A tyrosine in a loop near the start of the chain marked one end of the binding site on the target, a bacterial HEAT repeat domain-containing protein. The rest of the site lay mostly on helices, where hydrophobic patches were mixed with charged side chains.

Target sequence: MERKYQEIREYTGLEIKEILDRQVIEELILLPISVGLHHPNWRMAQNLCLELAQHKDAHVRANAVFGLAHIARTKGVLDKRLVKPVILKELRQNEEYRGTIIDAVSDINLFLNWKLAKRYSTD

Starting minibinder: MNLFAFITEEFYEKINKELDDFFHQAAKSKDINPYTSDDEELRLLRRIIVRILAEMKKELKRQKQ

Backbone model:
């Protein structure tokens, strides 16, 4: 029986490059979570999530936004000018994974006090 | 007297680690990937944990003023 749970570890710069080169959706979905949790440089982690937020796959984009929320929690900083338009676009357009986007917005608002998308926020 | 004086940076990091470990144990016991699943119990648990951590972080900021 294949187990669905897996731990998300830190990836090396080489491993990140290889994941991006392979374009395997299952790897791309987890990559932004890994860098949001573990990457020591918040700006590099943010830029990777923003890149993945442009991907054609809706799950990859949603988890890229979720990665930004992890950076907000673990590092307490994001560049609002770069991040806000991406989050609002995905909130509007990503119907299939909108719940993930809403969760990410809630986290970001809690940790950074941004007050994004009040219409969708419960806080 | 500050009732919340026990909330230090060290305490925050300890609780953060313990709650993260608990979240992952819960996901493991359900055999679910918490980052690709829409499991409602895990989503609720995550929201509770995040809210606890956010409130502790707010208290840490208040103590520094």
């Amino acid at each position: 029986m294949e187990r669905k749970y897996q731990e998300i570890r830190e990836y090396t710069g080489l491993e990140i490059k290889e994941i991006l080169d392979r374009q395997v959706i299952e790897e791309l979905i987890l990559l932004p979570i890994s860098v949001g949790l573990h990457h020591p440089n918040w700006r590099m982690a943010q830029n990777l999530c923003l890149e993945l937020a442009q991907h054609k796959d809706a799950h990859v984009r949603a988890n890229a936004v979720f990665g930004l929320a992890h950076i907000a929690r673990t590092k307490g900083v994001l560049d609002k000018r770069l991040v806000k338009p991406v989050i609002l676009k995905e909130l509007r357009q990503n119907e299939e994974y909108r719940g993930t986007i809403i969760d990410a917005v809630s986290d970001i608002n809690l940790f950074l006090n941004w007050k994004l998308a009040k219409r969708y926020s419960t806080d | 007297m500050n009732l919340f004086a026990f909330i230090t940076e060290e305490f925050y990091e300890k609780i953060n680690k313990e709650l993260d470990d608990f979240f992952h144990q819960a996901a493991k016991s359900k055999d679910i990937n918490p980052y690709t699943s829409d499991d409602e119990e895990l989503r609720l648990l995550r929201r509770i944990i995040v809210r606890i951590l956010a409130e502790m972080k707010k208290e840490l900021k208040r103590q520094k003023q």

Nothing here was measured at the bench; all structures and outcomes came from computational prediction.

In the starting design, the binder's first helix rested on target Tyr5. The following loop set binder Tyr35 among hydrophobic side chains, and the second helix ran past target Asp103 and Asp107 to Leu110 and Phe111. Each mutant carried one or more swaps in the binder and was compared with the template, the best design so far.

The first mutant, N33V, replaced a loop asparagine that only grazed target Lys4, Tyr5, Gln6 and Leu30. Its predicted affinity roughly matched that of the template, which was retained. Valine packed against target Lys4, Tyr5 and Leu30, but binder Thr36 left target His59, so the gain and loss may have cancelled.

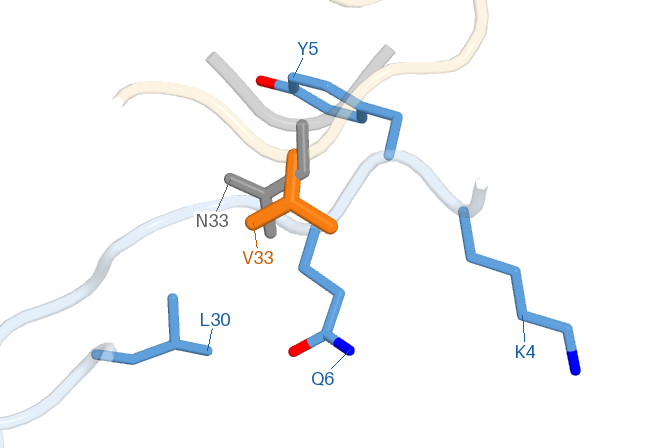
N33V, with the old side chain in gray, the new one in orange and target Lys4, Tyr5, Gln6 and Leu30 in blue. These views use one predicted model apiece and draw its polar contacts as dashes; only those that persist from model to model count as bonds in the text.

D31V removed a loop aspartate that hydrogen-bonded to the backbone of target Tyr5. The swap amounted to a large downgrade in predicted binding, and no reliable pose emerged. Valine's side chain cannot form hydrogen bonds, which suggested that the aspartate had helped fasten the two loops together.

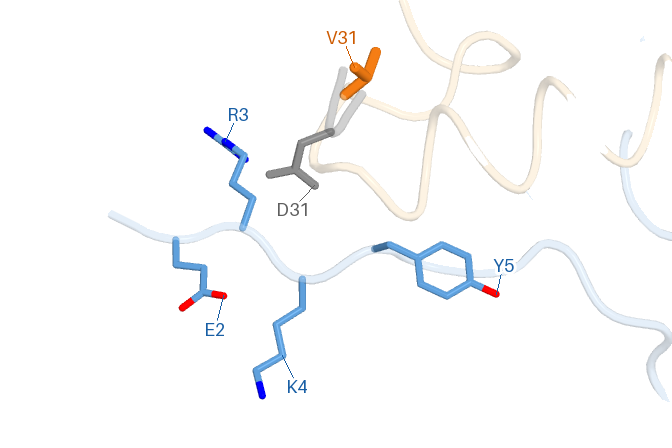
D31V beside target Glu2, Arg3, Lys4 and Tyr5.

Y35M+R47Q changed the loop tyrosine, which packed against target Ile8, Ile33 and Phe66 and bonded through its backbone to Asn63, along with a second-helix arginine that skimmed target Thr122. As far as modelled binding went, the pair was detrimental. Methionine lay against target Leu37 and His70 instead, and glutamine hydrogen-bonded to target Asp103. The loop gained other contacts, but binder Arg51 lost its salt bridge to target Asp123. A flexible chain perhaps filled the ring's place poorly, although neither swap was tested alone.

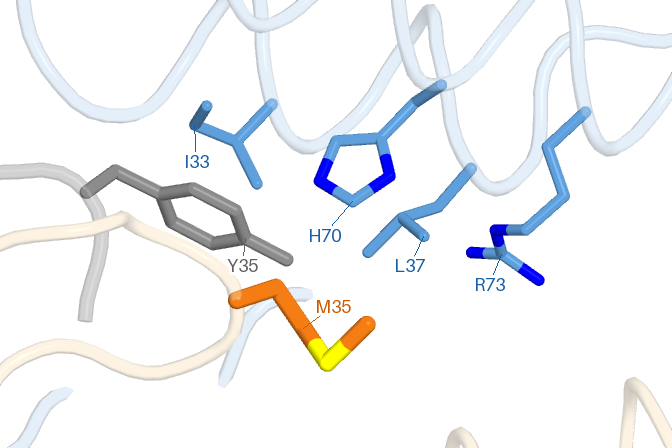
Y35M near target Ile33, Leu37, His70 and Arg73, with the old binder laid onto the new pose.

Y35F+A54E took the hydroxyl off the same tyrosine and replaced a second-helix alanine lying against target Leu110 and Phe111. Predicted affinity fell far below the template's, with no trustworthy placement of the binder. Pressing a charge against hydrophobic side chains seemed the likelier cause, but a role for the hydroxyl could not be excluded.

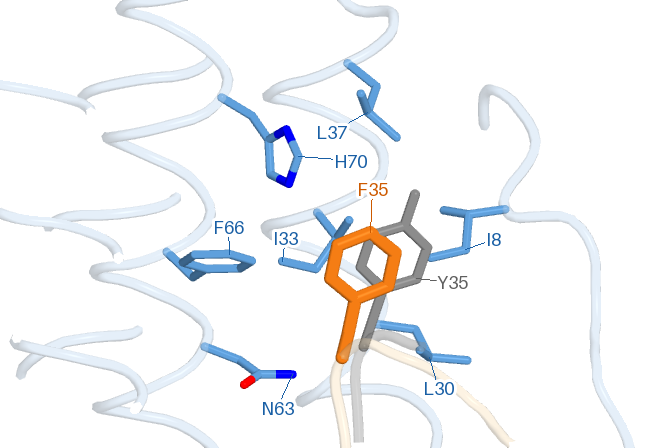
Y35F among target Ile8, Ile33, Asn63 and Phe66.

N33Q lengthened the lightly engaged loop asparagine by one carbon. In the prediction, this was an essentially neutral swap, and the template stood. Glutamine hydrogen-bonded to the backbone of target Gln6 and binder His24 met target Tyr5, while binder Tyr35 lost its backbone bond to target Asn63. One hydrogen bond had apparently been traded for another.

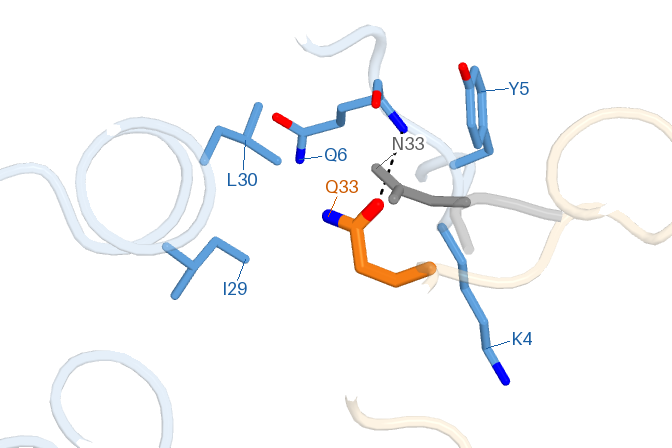
N33Q beside target Lys4, Tyr5, Gln6 and Leu30.

N16I+R46E altered a first-helix asparagine that brushed target Arg73 and a second-helix arginine that lay on target Phe66 and formed a salt bridge with Asp107. For computed binding, the combination was harmful. Isoleucine remained a marginal contact. Glutamate kept the packing and paired with target Arg73, while binder Arg47 took over target Asp107 but came close to the like charge of Arg73. The rearranged charges probably fitted less well.

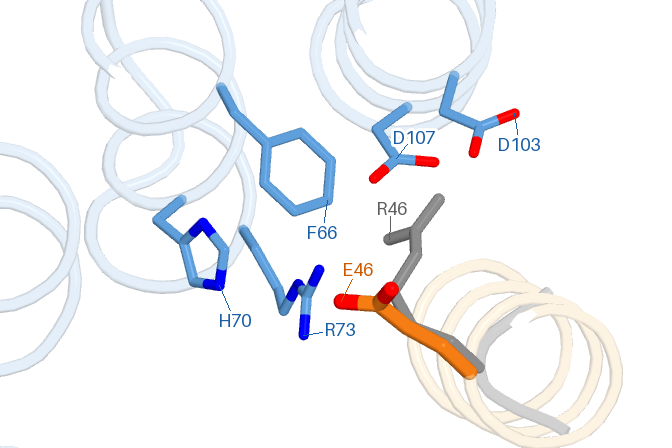
R46E near target Phe66, Arg73, Asp103 and Asp107.

V50R replaced a second-helix valine that sat against target Asp107 and Phe111. Expected affinity dropped sharply relative to the template, and the binder found no dependable pose. Although an aspartate was nearby, a long, charged side chain probably could not fit where the compact valine had been.

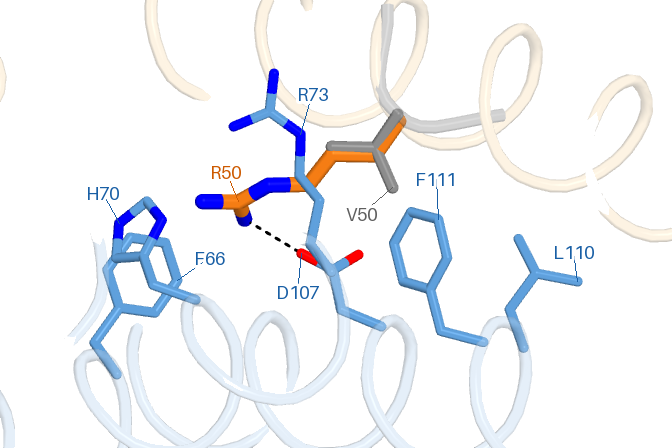
V50R facing target Phe66, Asp107, Leu110 and Phe111.

A27E+Y35L changed the first-helix alanine resting on target Tyr5 and the loop tyrosine seated on target Ile8, Ile33 and Phe66. The result was a severe downgrade in modelled binding, with the arrangement of the complex left uncertain. Adding a charge at one packing site and removing a ring at another could each have done damage.

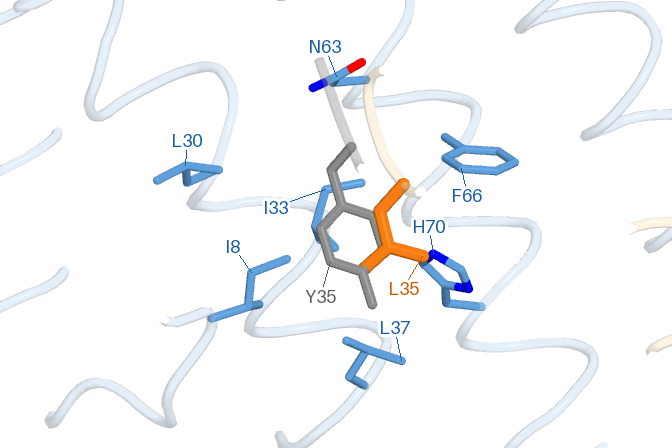
Y35L among target Ile8, Ile33, Asn63 and Phe66.

R46E was next made alone, reversing the charge that had paired with target Asp107. Where predicted binding was concerned, it was detrimental. Glutamate still touched target Phe66, and binder Arg47 bridged to target Asp103 and Asp107, but binder Arg51 lost target Asp123. This acidic patch appeared to prefer a positive residue at binder position 46, even when a neighbor supplied substitute bridges.

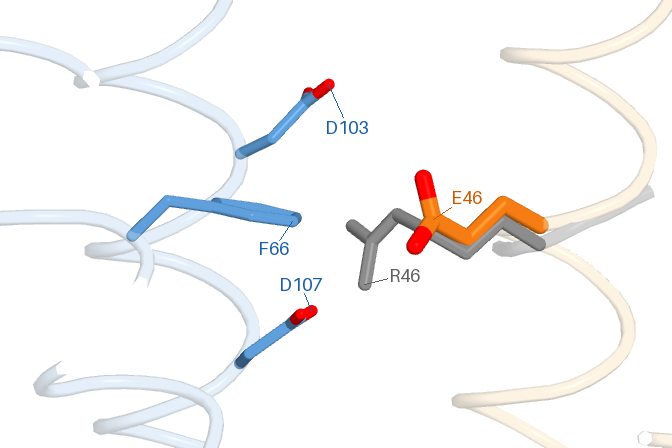
R46E beside target Phe66, Asp103 and Asp107.

I32H+R46E combined that reversal with a swap of a loop isoleucine in faint contact with target Lys4 and Tyr5. Computed affinity decreased relative to the template. The pose shifted, histidine found no lasting partner, and glutamate scarcely reached target Phe66. Binder Arg47 again paired with target Asp107, but binder Ala27 and Lys28 came off target Tyr5. The reversal could explain the decline, though histidine may have contributed to the shift.

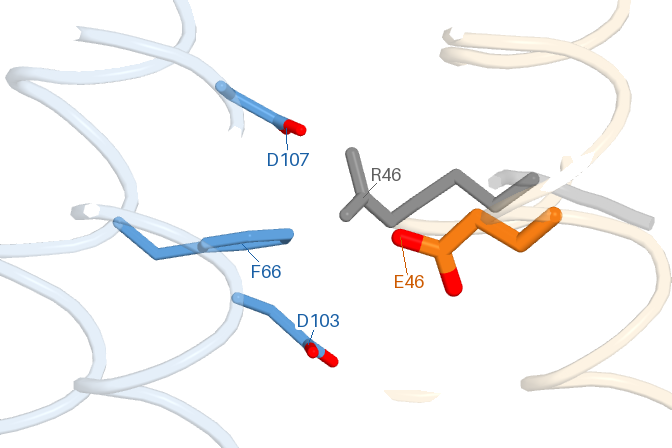
R46E in the double mutant, with target Phe66, Asp103 and Asp107.

L19M+K28R changed two first-helix residues, a leucine with no consistent target contact and a lysine lying on target Tyr5. This was an upgrade in predicted binding, and the mutant became the template. Arginine kept the packing and added a salt bridge to target Glu7, while binder His24 also met target Tyr5. Methionine had no steady partner, so arginine's longer reach was the more plausible cause, though the swaps were never separated.

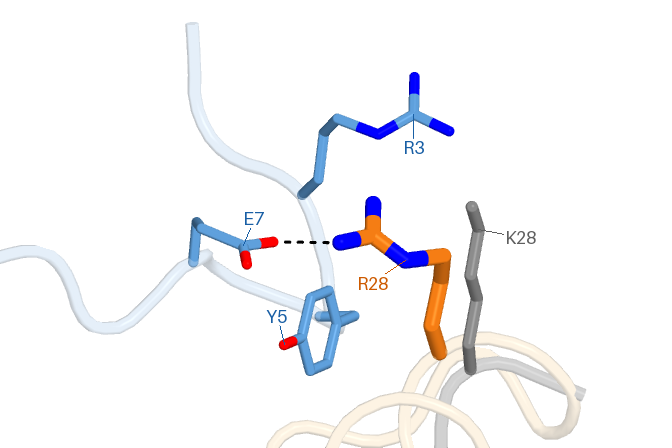
K28R beside target Arg3, Tyr5 and Glu7.

N33P put proline into the new template's loop, where asparagine still only grazed target Lys4, Tyr5, Gln6 and Leu30. For modelled binding, the swap was unfavorable. Proline packed against target Tyr5, Ile29 and His59, but binder His24 and Ala27 lost target Tyr5, and binder Arg28 approached the positive target Arg3. Proline restricts the backbone, and its own contacts probably came at its neighbors' expense.

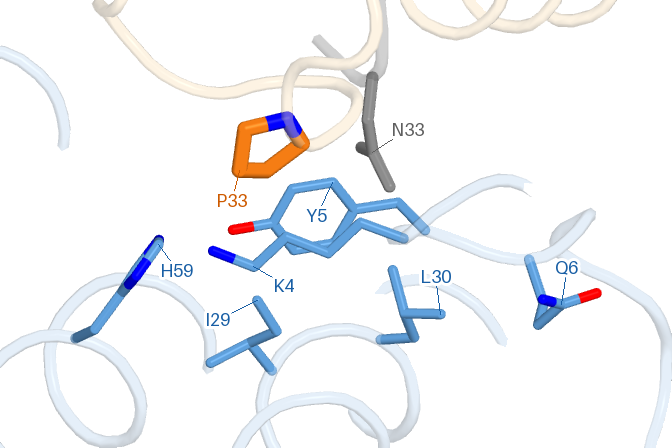
N33P near target Tyr5, Ile29 and His59.

N16M replaced the first-helix asparagine, which in this template hydrogen-bonded to both the backbone and side chain of target Arg73. Predicted affinity increased, and the swap was carried forward into the template. Methionine packed along target Arg73 and Thr74, and binder His24 moved from target Tyr5 to Leu37, although binder Tyr12 and Leu53 lost contacts with target Arg73. Arginine has a hydrocarbon stem, and packing there may have outweighed the lost hydrogen bonds.

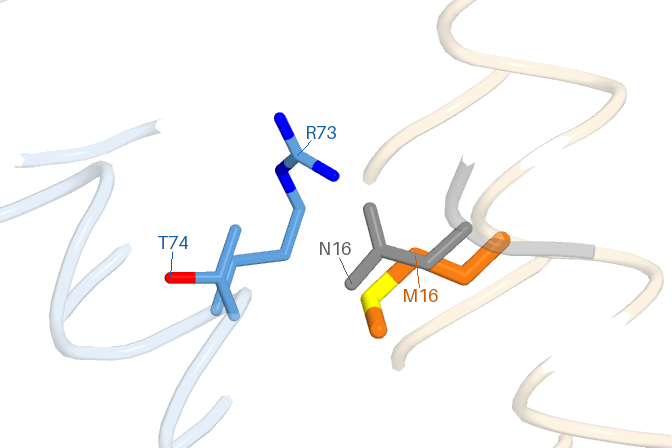
N16M beside target Arg73 and Thr74.

N33P was then made on this template, in which the asparagine shared a backbone-to-backbone hydrogen bond with target Arg3. It proved a large downgrade in computed binding. The pose shifted and proline lay against target Ile29. Some new packing appeared, but binder Met16, His24 and Ala27 lost target Thr74, Leu37 and Tyr5, respectively. Backbone restriction could explain both proline results, with the lost hydrogen bond perhaps adding to the cost here.

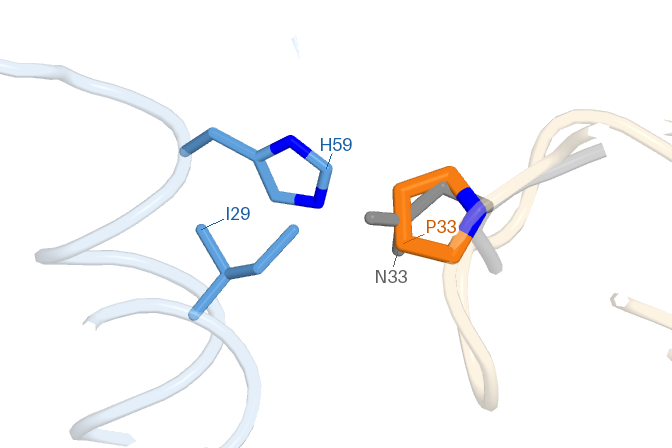
N33P near target Ile29 and His59, with the old binder laid onto the new pose.

R28T+A54I shortened the arginine that engaged target Tyr5 and Glu7 and enlarged the alanine facing target Leu110 and Phe111. As far as predicted binding went, the pair was strongly detrimental, and no pose could be assigned with confidence. Threonine could not keep the salt bridge, and isoleucine may have crowded a close fit; either might have been responsible.

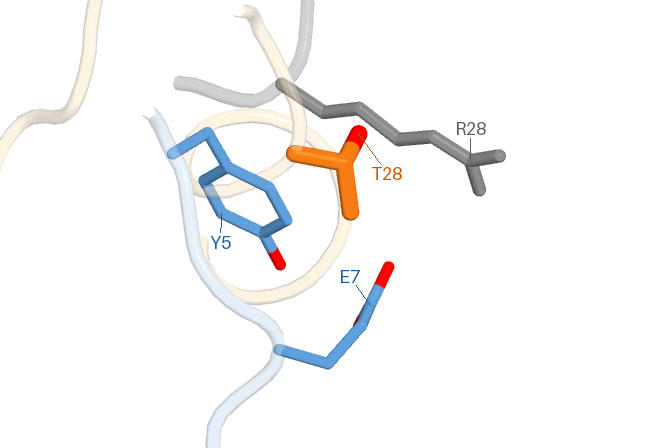
R28T near target Tyr5 and Glu7, with the mutant laid onto the earlier design's pose.

A27L+R43H changed the alanine on target Tyr5 and a second-helix arginine that formed a salt bridge with target Asp103. Modelled affinity decreased greatly relative to the template. The binder adopted a different pose, with leucine against target Ile33, Asn63, Phe66 and Thr100, and histidine touching target Gly99 and hydrogen-bonding to Asp103. Extra bulk, the lost charge or both may have dislodged the original arrangement.

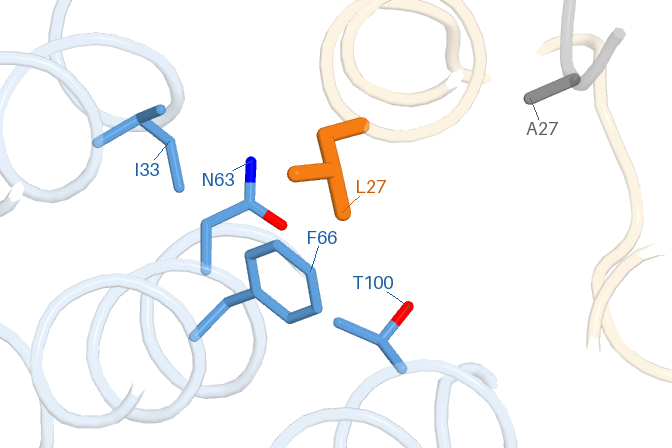
A27L near target Ile33, Asn63, Phe66 and Thr100, with the old binder laid onto the new pose.

The best design overall was therefore N16M+L19M+K28R, which had a confidently modelled interface and was predicted to bind far better than the starting design.

Final sequence: MNLFAFITEEFYEKIMKEMDDFFHQAARSKDINPYTSDDEELRLLRRIIVRILAEMKKELKRQKQ

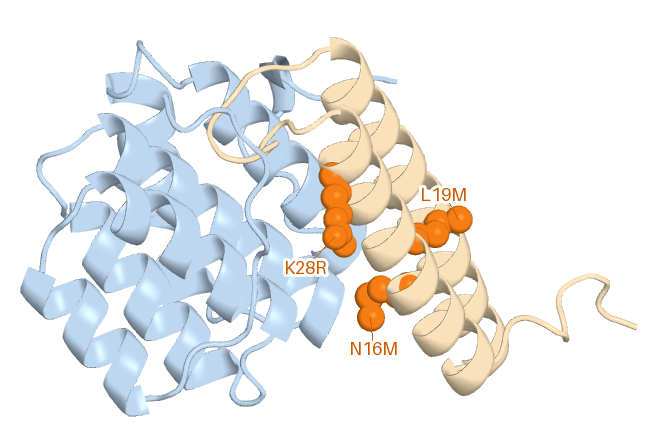
The final complex, with the target in pale blue, the binder in pale orange and the side chains changed from the start as orange spheres.

Along the binder's first helix, the predictions favored methionine at position 16 against target Arg73 and Thr74, a small residue at 27 against target Tyr5, and arginine at 28 reaching target Glu7. Binder Asp20 and His24 added contacts with target Arg73 and Leu37. In the binder's loop, they favored Asp31 bonded to the target backbone and Tyr35 seated on target Ile8, Ile33 and Phe66. On the second helix, they favored arginines at 43 and 46 opposite target Asp103 and Asp107, followed by hydrophobic Val50, Leu53 and Ala54 around target Phe111.

The clearest things to avoid, each predicted from a single swap, were valine at binder position 31, proline at 33, a negative charge at 46 and arginine at 50. Bulk or charge at 27 and 54, and replacement of binder Arg28, Tyr35 or Arg43, also looked unfavorable, but that evidence came only from paired swaps.